Q: The target is DnaJ homolog subfamily C member 17: LITTAKEILQMDLYGLLGIGSSATTKEIKKAYRQKALTCHPDKNPDNPKAAELFHQLSQALEVLTDAAAKAAYDKICAAKKQAEERNKKLDDKRKKIKLGE

The starting antibody Fv, numbered sequentially along its heavy (H:) and light (L:) chains, is: VH: QVQLQQSGPGLVKPSQTLSLTCGISGDSLSSGDSRWNWLRQSPSRGLEWLGRTAYRLRWINDYAVSMKSRITINPDTSRNQFSLQLNSVTPEDTAVYYCARVREGFKKEKLPLFAVWGRGTLVTVSS VL: QSVLTQPPSASGTPGQRVTISCSGSSSNIEDGLVNWYQQVPGKPPKLLIYYNNRRPSGVSDRFSGSKSGTSASLAISGLQSEDEADYYCEAYRVDDSEYVFGGGTKLTVL

Backbone model:
């Protein structure tokens, strides 16, 4: 079905572009242009790591500059962050309660 | 091997809606990095990109600035096809219309995957 | 008027080298990737060069692409009669999320 969605959700799209989650569409596009220069195929011929990064930057641009896709990404990322924080609080409580468990 | 098969009427009256369909064989509409495009070509304006649809978490549509007010591209995964609707046509919309699959290389993949075109459909807008 | 500027025509004799230019801007050619297409009359365009200078499988090494600043160039060496066709450059304009084409160059082999 849709295997690309799973790959996108495993990436930090904002981190790839070096921007915050509050970035405007204009800031997202500017960041893309700047980051794409570092892995541009002209400067990195036959370099699979650079080609992979260039593709990932393209995916970040597509998702983050489409309002509905960005909202979906942000919602899923927020849910993951809340779940991680809940699990951390539970682990911290377990450490404080007992050592014999 | 990937093939694109276009269908739709070749004659449309002014002010009506132009509708075309592009069927895909040898690939899935929702596969990988594929982007599904519509373009057109006329003697006066040459080759023009009209828009595309692609699946990235959601179906994402991008349209040429000049076309945004009149164009819709719809994916249909159950039929493995995507369509073009262009509203309120005038004789200046007369052109050969193409669908095309375009991919950006994720790895050093073979380039036939970047440029698969349909055969083209001449659409004439005339009374 | 196209966003990318190409000469409307070019010509050469068999065996010669011909170049076709494509002028754009920082937001399309300089910052992005340029593709080139060959179109023989009555057929859809065929990808000739991608990512500025890469050649697809099955495309002769007589075709090469290059880019400098806001300009790109297609070179055809060892010109042959079957190279007579229309040639289009193409780039992606990030600001508007759209692909833009040059106006095309009609190559005549004399």
């Amino acid at each position: 079905l849709i295997t690309t969605a799973k790959e996108i959700l495993q990436m930090d799209l904002y981190g790839l572009l070096g921007i915050g989650s509050s970035a405007t569409t204009k800031e997202i596009k500017k960041a893309y242009r700047q980051k794409a220069l570092t892995c541009h195929p002209d400067k990195n011929p036959d370099n699979p790591k650079a080609a992979e990064l260039f593709h990932q930057l393209s995916q970040a641009l597509e998702v983050l500059t489409d309002a509905a896709a960005k909202a979906a990404y942000d919602k899923i990322c927020a849910a993951k962050k809340q779940a991680e924080e809940r699990n951390k609080k539970l682990d911290d409580k377990r450490k404080k309660i007992k050592l014999g468990e | 091997q990937v093939q694109l098969q276009q269908s739709g009427p070749g004659l449309v009256k002014p002010s009506q809606t132009l509708s075309l369909t592009c069927g895909i064989s040898g690939d899935s509409l929702s596969s990988g990095d594929s982007r599904w495009n519509w373009l057109r070509q006329s003697p006066s304006r040459g080759l023009e990109w009209l828009g595309r649809t692609a699946y990235r978490l959601r179906w994402i549509n991008d349209y040429a600035v000049s076309m945004k007010s009149r164009i819709t591209i719809n994916p249909d995964t159950s039929r493995n096809q995507f369509s073009l609707q262009l509203n309120s046509v005038t004789p200046e919309d007369t052109a050969v219309y193409y669908c095309a699959r375009v991919r950006e290389g994720f790895k050093k993949e073979k380039l036939p995957l970047f440029a698969v075109w349909g055969r083209g459909t001449l659409v004439t807008v005339s009374s | 008027q196209s966003v990318l500027t190409q000469p409307p025509s070019a010509s050469g004799t068999p065996g010669q080298r011909v170049t076709i230019s494509c002028s754009g801007s920082s937001s399309n050619i300089e910052d992005g990737l340029v593709n080139w297409y060959q179109q023989v009359p009555g057929k859809p365009p065929k990808l000739l060069i991608y990512y500025n200078n890469r050649r697809p499988s099955g495309v002769s090494d007589r075709f090469s692409g290059s880019k400098s600043g806001t300009s790109a160039s297609l070179a055809i060496s060892g010109l042959q009669s079957e190279d007579e066709a229309d040639y289009y450059c193409e780039a992606y304009r990030v600001d508007d999320s759209e692909y833009v084409f040059g106006g095309g160059t009609k190559l005549t082999v004399l």

A: All structures and outcomes here are computed rather than measured, with each edit's effect inferred from a predicted complex.

Q: L:N53 in CDR-L2 only grazes the target's D42. What does L:N53S do?

A: The variant is predicted to bind more tightly and becomes the incumbent. Serine hydrogen-bonds to D42, probably because its short side chain places a hydroxyl well for that aspartate.

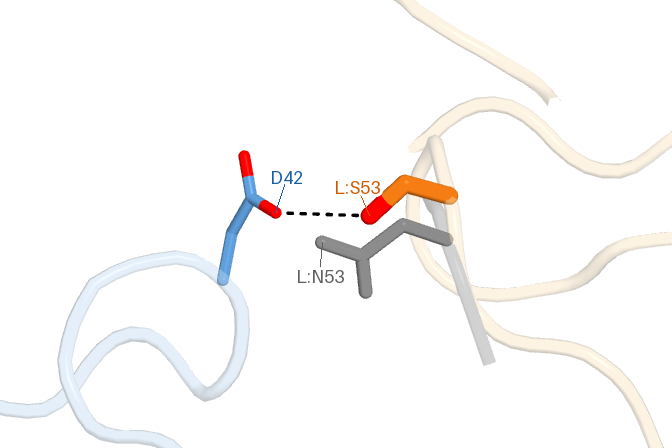
L:N53S beside D42, with the old side chain gray, the new one orange and target residues blue. Only one of the repeated predictions is pictured each time, with dashes for its possible hydrogen bonds; the text goes by what most predictions agree on, which may be fewer bonds.

Q: H:L57 in CDR-H2 packs against the target's A5, I8, L9 and Y73. What about H:L57Y?

A: It is predicted to bind far more weakly, and no reliable pose emerges. Tyrosine may be too bulky for this hydrophobic patch.

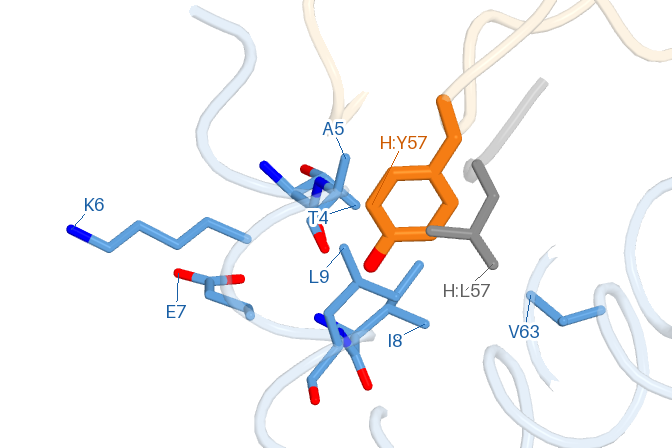
H:L57Y, overlaid on the earlier pose, near A5, I8, L9 and V63.

Q: In the same loop, H:Y55 just brushes the target's T4. How does H:Y55D fare?

A: Predicted binding is much weaker, with no dependable placement. So faint a contact doesn't explain that; the ring might support the loop's shape.

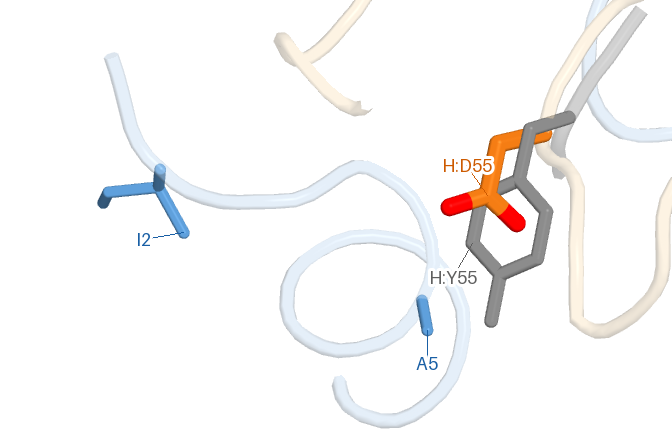
H:Y55D near I2 and A5.

Q: And H:L57H, replacing the leucine against the target's A5, I8, L9 and Y73?

A: This variant is predicted to bind far more weakly, and its position is uncertain. A flat, polar ring probably suits these largely nonpolar neighbours poorly.

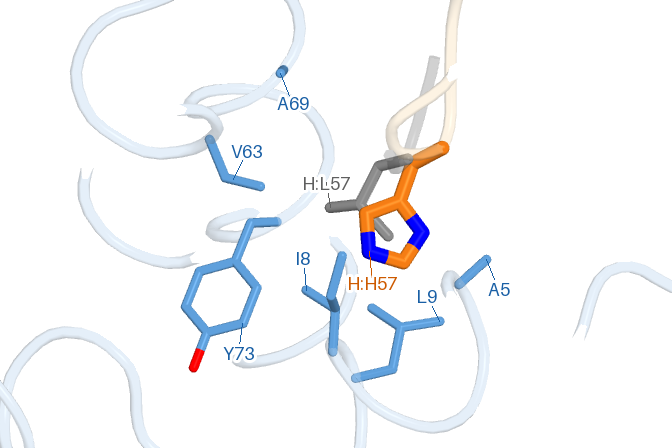
H:L57H, overlaid on the earlier pose, among A5, I8, L9 and Y73.

Q: L:L33 in CDR-L1 rests on the target's H40 and F54. What happens with L:L33M?

A: Predicted binding is about the same, so the incumbent stays. Methionine keeps both contacts and adds P41, while L:V94 picks up the target's R33. A flexible hydrophobic chain seems an adequate substitute.

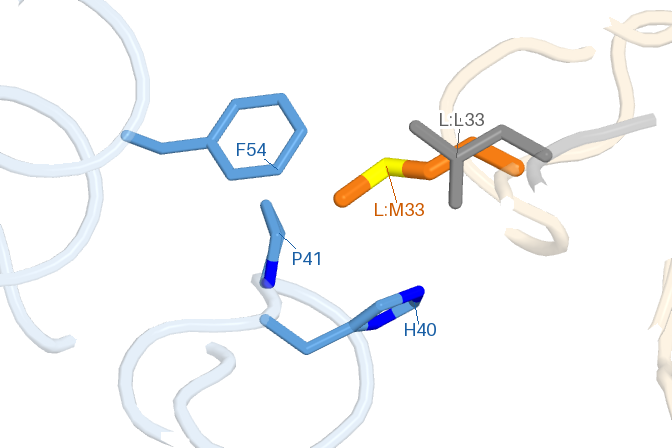
L:L33M with H40, P41 and F54.

Q: H:R58 in CDR-H2 lies against the target's A68 and A69. What does H:R58E do?

A: It is predicted to bind much more weakly, with no trustworthy pose. The new negative charge may be repelled by the target's nearby D66.

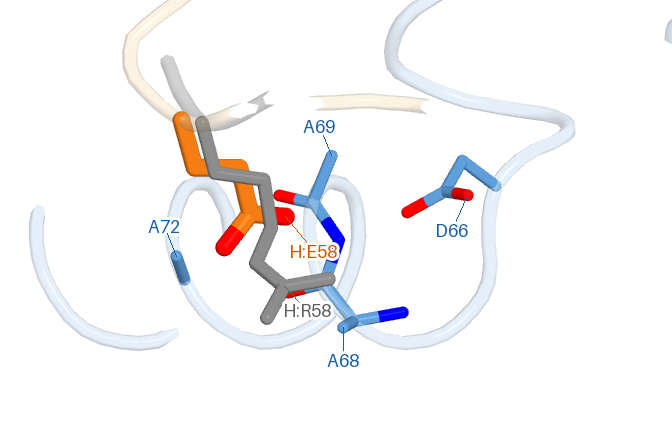
H:R58E, overlaid on the earlier pose, near D66, A68 and A69.

Q: The backbone of H:G32 in CDR-H1 hydrogen-bonds to the target's T4. What about H:G32S?

A: The variant is predicted to bind more weakly. Serine keeps that bond, adds another and packs on T4, while H:L57 gains the target's V63. These gains don't explain the loss; perhaps the loop needs glycine's backbone freedom.

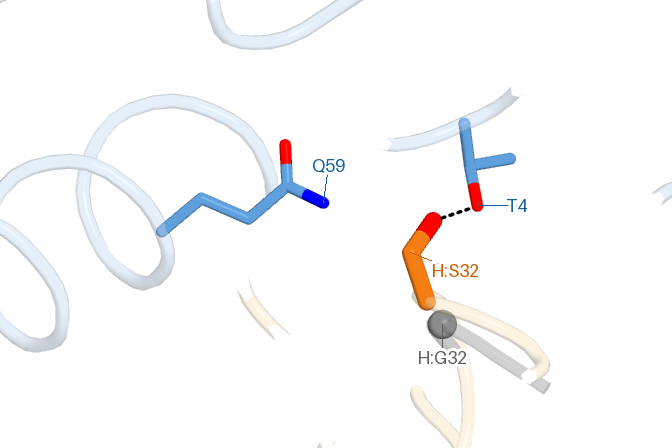
H:G32S near T4 and Q59.

Q: L:N52 in CDR-L2 sits against the target's D42. How does the round with L:N52K go?

A: It is predicted to bind more tightly and is the new incumbent. Lysine still packs on D42, L:K67 in the framework gains a salt bridge to it, and L:D31 gains a backbone hydrogen bond to the target's H40. Extra positive charge plausibly suits this acidic spot.

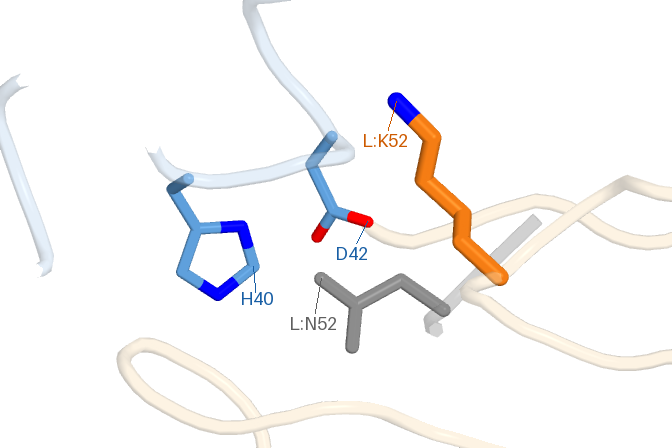
L:N52K with H40 and D42.

Q: H:S31 in CDR-H1 has no lasting contact with the target. Does H:S31N matter?

A: Predicted binding is essentially unchanged, and the edit is dropped. Asparagine makes no stable contact either, which may explain the indifference, although H:E104 gains a hydrogen bond to the target's H55.

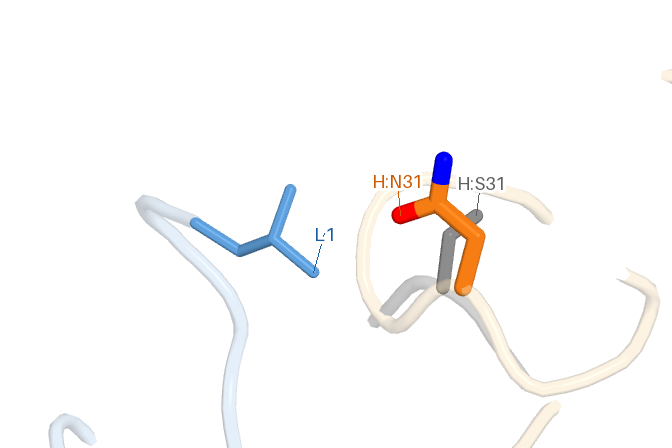
H:S31N near the target's L1.

Q: What if the arginine on the target's A68 and A69 is replaced through H:R58T?

A: This design is predicted to bind more tightly and takes over as incumbent. Threonine touches only A68. Elsewhere, L:K52 gains a hydrogen bond to the backbone of D42 and L:V94 reaches the target's S58, though L:L33 loses H40 and L:R93 nears the like-charged R33. A compact, neutral residue may let the whole Fv settle better.

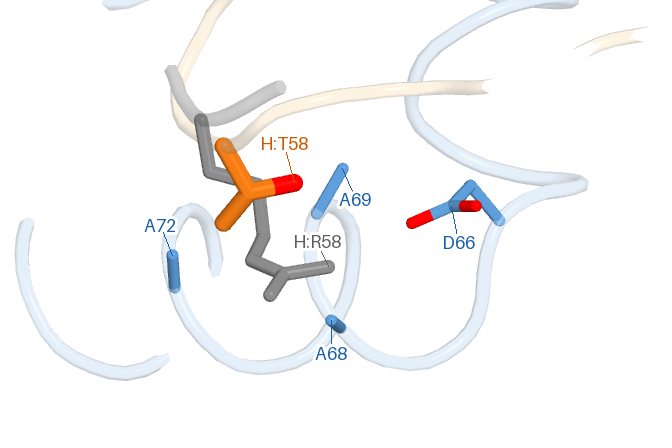
H:R58T near D66, A68 and A69.

Q: L:K52 now packs on the target's D42 and bonds to its backbone. What does the reversion L:K52N do?

A: It is predicted to bind far more weakly. Asparagine hydrogen-bonds to D42, but L:D31 loses its bond to the target's H40, and L:L33 trades P41 and F54 for H40. Lysine's reach and charge appear to help position the neighbouring CDR-L1.

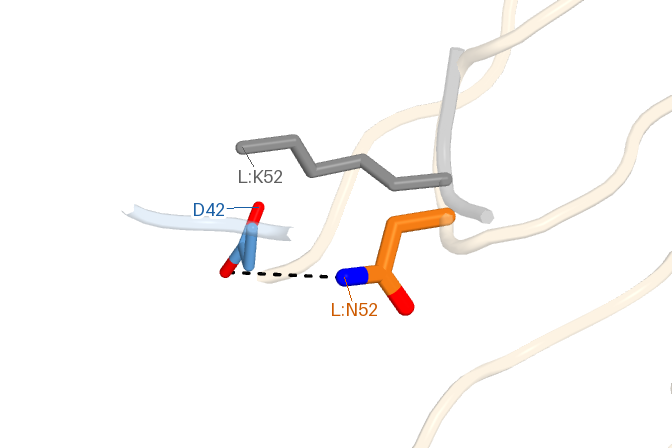
L:K52N beside D42.

Q: L:V94 in CDR-L3 contacts the target's Y32, S58 and L61. What about L:V94I?

A: Predicted binding barely moves, so valine stays. Isoleucine retains only Y32. Salt bridging from L:D31 to the target's R33 appears, as does a hydrogen bond from H:R35 to S58, while L:K52 and L:D95 lose their bonds to D42 and K29. The changes may cancel out.

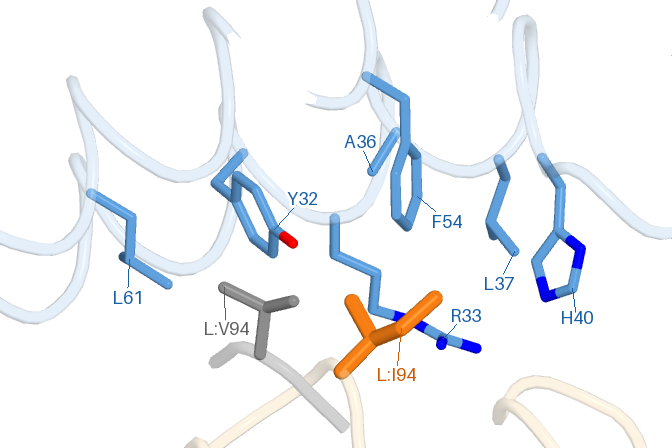
L:V94I near Y32, R33, F54 and L61.

Q: L:L33 currently packs on the target's P41 and F54. How does L:L33F fare?

A: The variant is predicted to bind more weakly. Phenylalanine merely skims H40, while L:V94 loses the target's S58 and L:D95 loses Y32. The rigid ring probably cannot fit where leucine and methionine do.

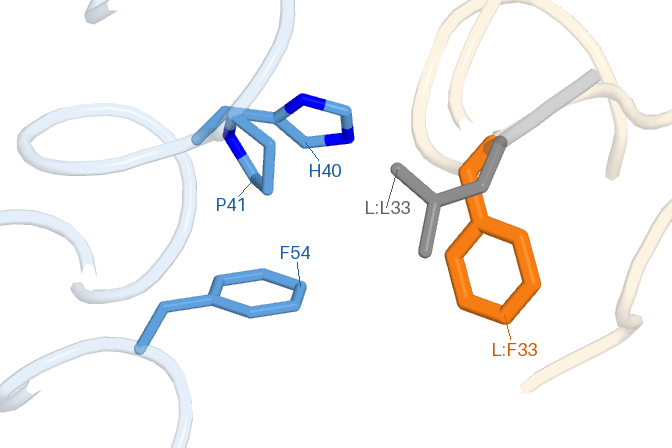
L:L33F with H40, P41 and F54.

Q: H:T58 touches the target's A68. What happens with H:T58M?

A: It is predicted to bind more weakly. Methionine reaches both A68 and A69, as arginine did, but L:K52 loses its bond to the backbone of D42 and L:V94 loses S58. A long side chain here may shift the Fv at the light chain's expense.

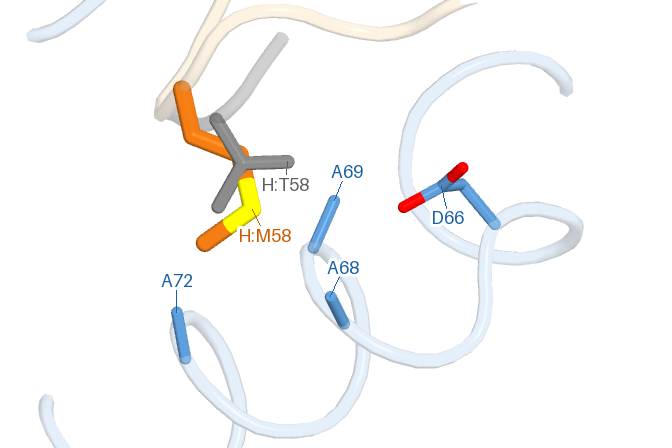
H:T58M near D66, A68 and A69.

Q: H:L57 still sits on the target's A5, I8, L9 and Y73. What does H:L57E do?

A: Much weaker binding is predicted, without a convincing pose. Burying a carboxylate among hydrophobic side chains is likely to be costly.

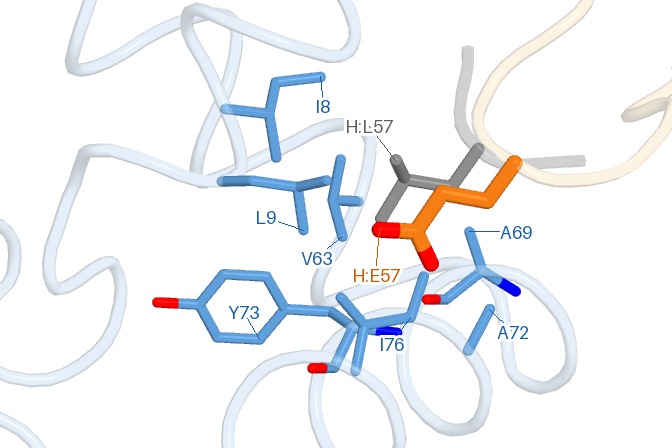
H:L57E, overlaid on the earlier pose, near I8, L9, V63 and Y73.

Q: And H:L57S, at that same contact with A5, I8, L9 and Y73?

A: It too is predicted to bind far more weakly. The pose shifts: serine touches the target's L9, A69, A72 and Y73 and hydrogen-bonds to the backbone of A69, while H:R56 loses I8 and H:E104 loses its packing on H55. Serine is probably too small and polar to anchor the loop as leucine does.

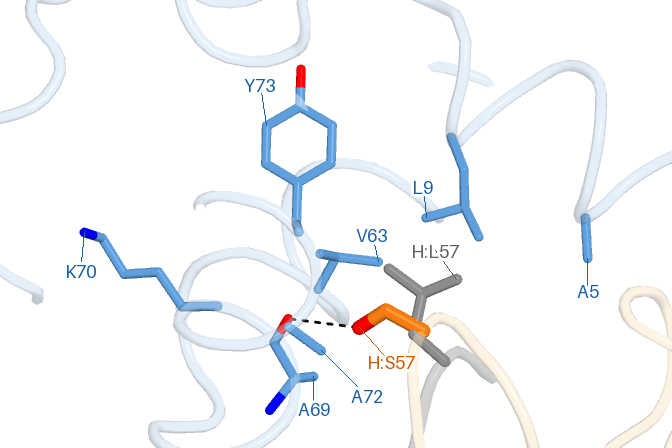
H:L57S among A5, L9, A69, A72 and Y73.

Q: H:F106 in CDR-H3 packs against the target's A51, E52 and H55. What about H:F106Y?

A: It is predicted to bind about as tightly, and the incumbent stands. Tyrosine keeps all three contacts, though L:K52 loses its bond to the backbone of D42. The ring seems to do the work, with the hydroxyl adding little.

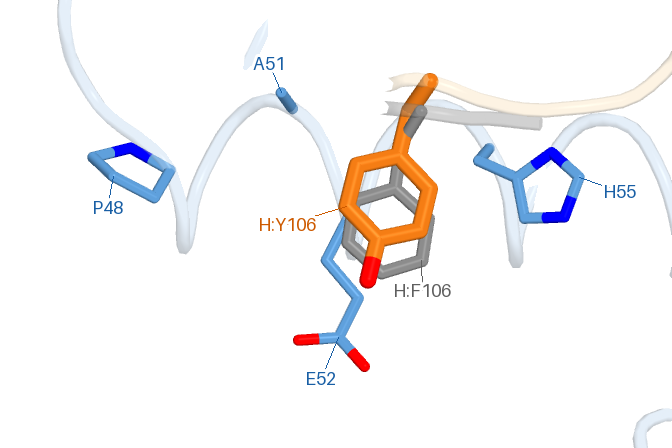
H:F106Y with A51, E52 and H55.

Q: Which design is best overall?

A: The one carrying L:N53S, L:N52K and H:R58T. It is predicted to bind far more tightly than the start, although confidence in its interface is only moderate.

Its sequence is: VH: QVQLQQSGPGLVKPSQTLSLTCGISGDSLSSGDSRWNWLRQSPSRGLEWLGRTAYRLTWINDYAVSMKSRITINPDTSRNQFSLQLNSVTPEDTAVYYCARVREGFKKEKLPLFAVWGRGTLVTVSS VL: QSVLTQPPSASGTPGQRVTISCSGSSSNIEDGLVNWYQQVPGKPPKLLIYYKSRRPSGVSDRFSGSKSGTSASLAISGLQSEDEADYYCEAYRVDDSEYVFGGGTKLTVL

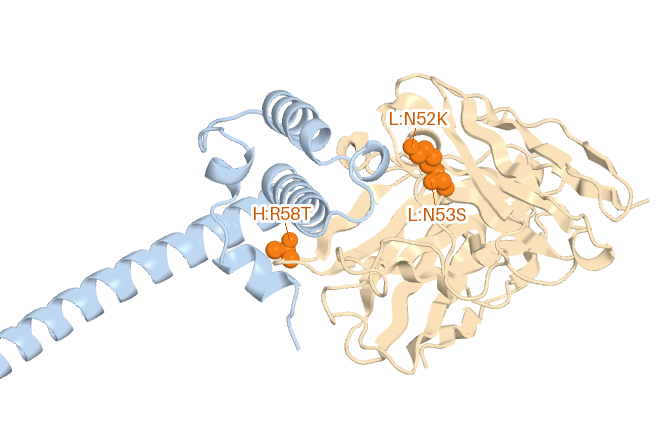
The final complex, with the target pale blue, the binder pale orange and the changed side chains as orange spheres.

Q: What does this target want from a binder?

A: The predictions favor leucine at H:57, against the target's A5, I8, L9 and Y73; aromatic, acidic and small polar replacements all fare badly. Beside it, they favor compact threonine at H:58 over long or acidic side chains, along with tyrosine at H:55 and glycine at H:32.

Around the target's D42, they favor lysine at L:52 and serine at L:53. The P41 and F54 surface accepts leucine or methionine at L:33, while phenylalanine is best avoided. Valine or isoleucine serves at L:94 against Y32, and phenylalanine or tyrosine at H:106 against A51, E52 and H55.

Salt bridges from H:R35 and H:R56 to the target's E62, L:K67 to D42 and L:D95 to R33 complete the modelled interface, though no edit probes those positions. Above all, the predictions argue against putting acidic residues at H:55, H:57 or H:58, and against assuming that more contacts mean a better fit.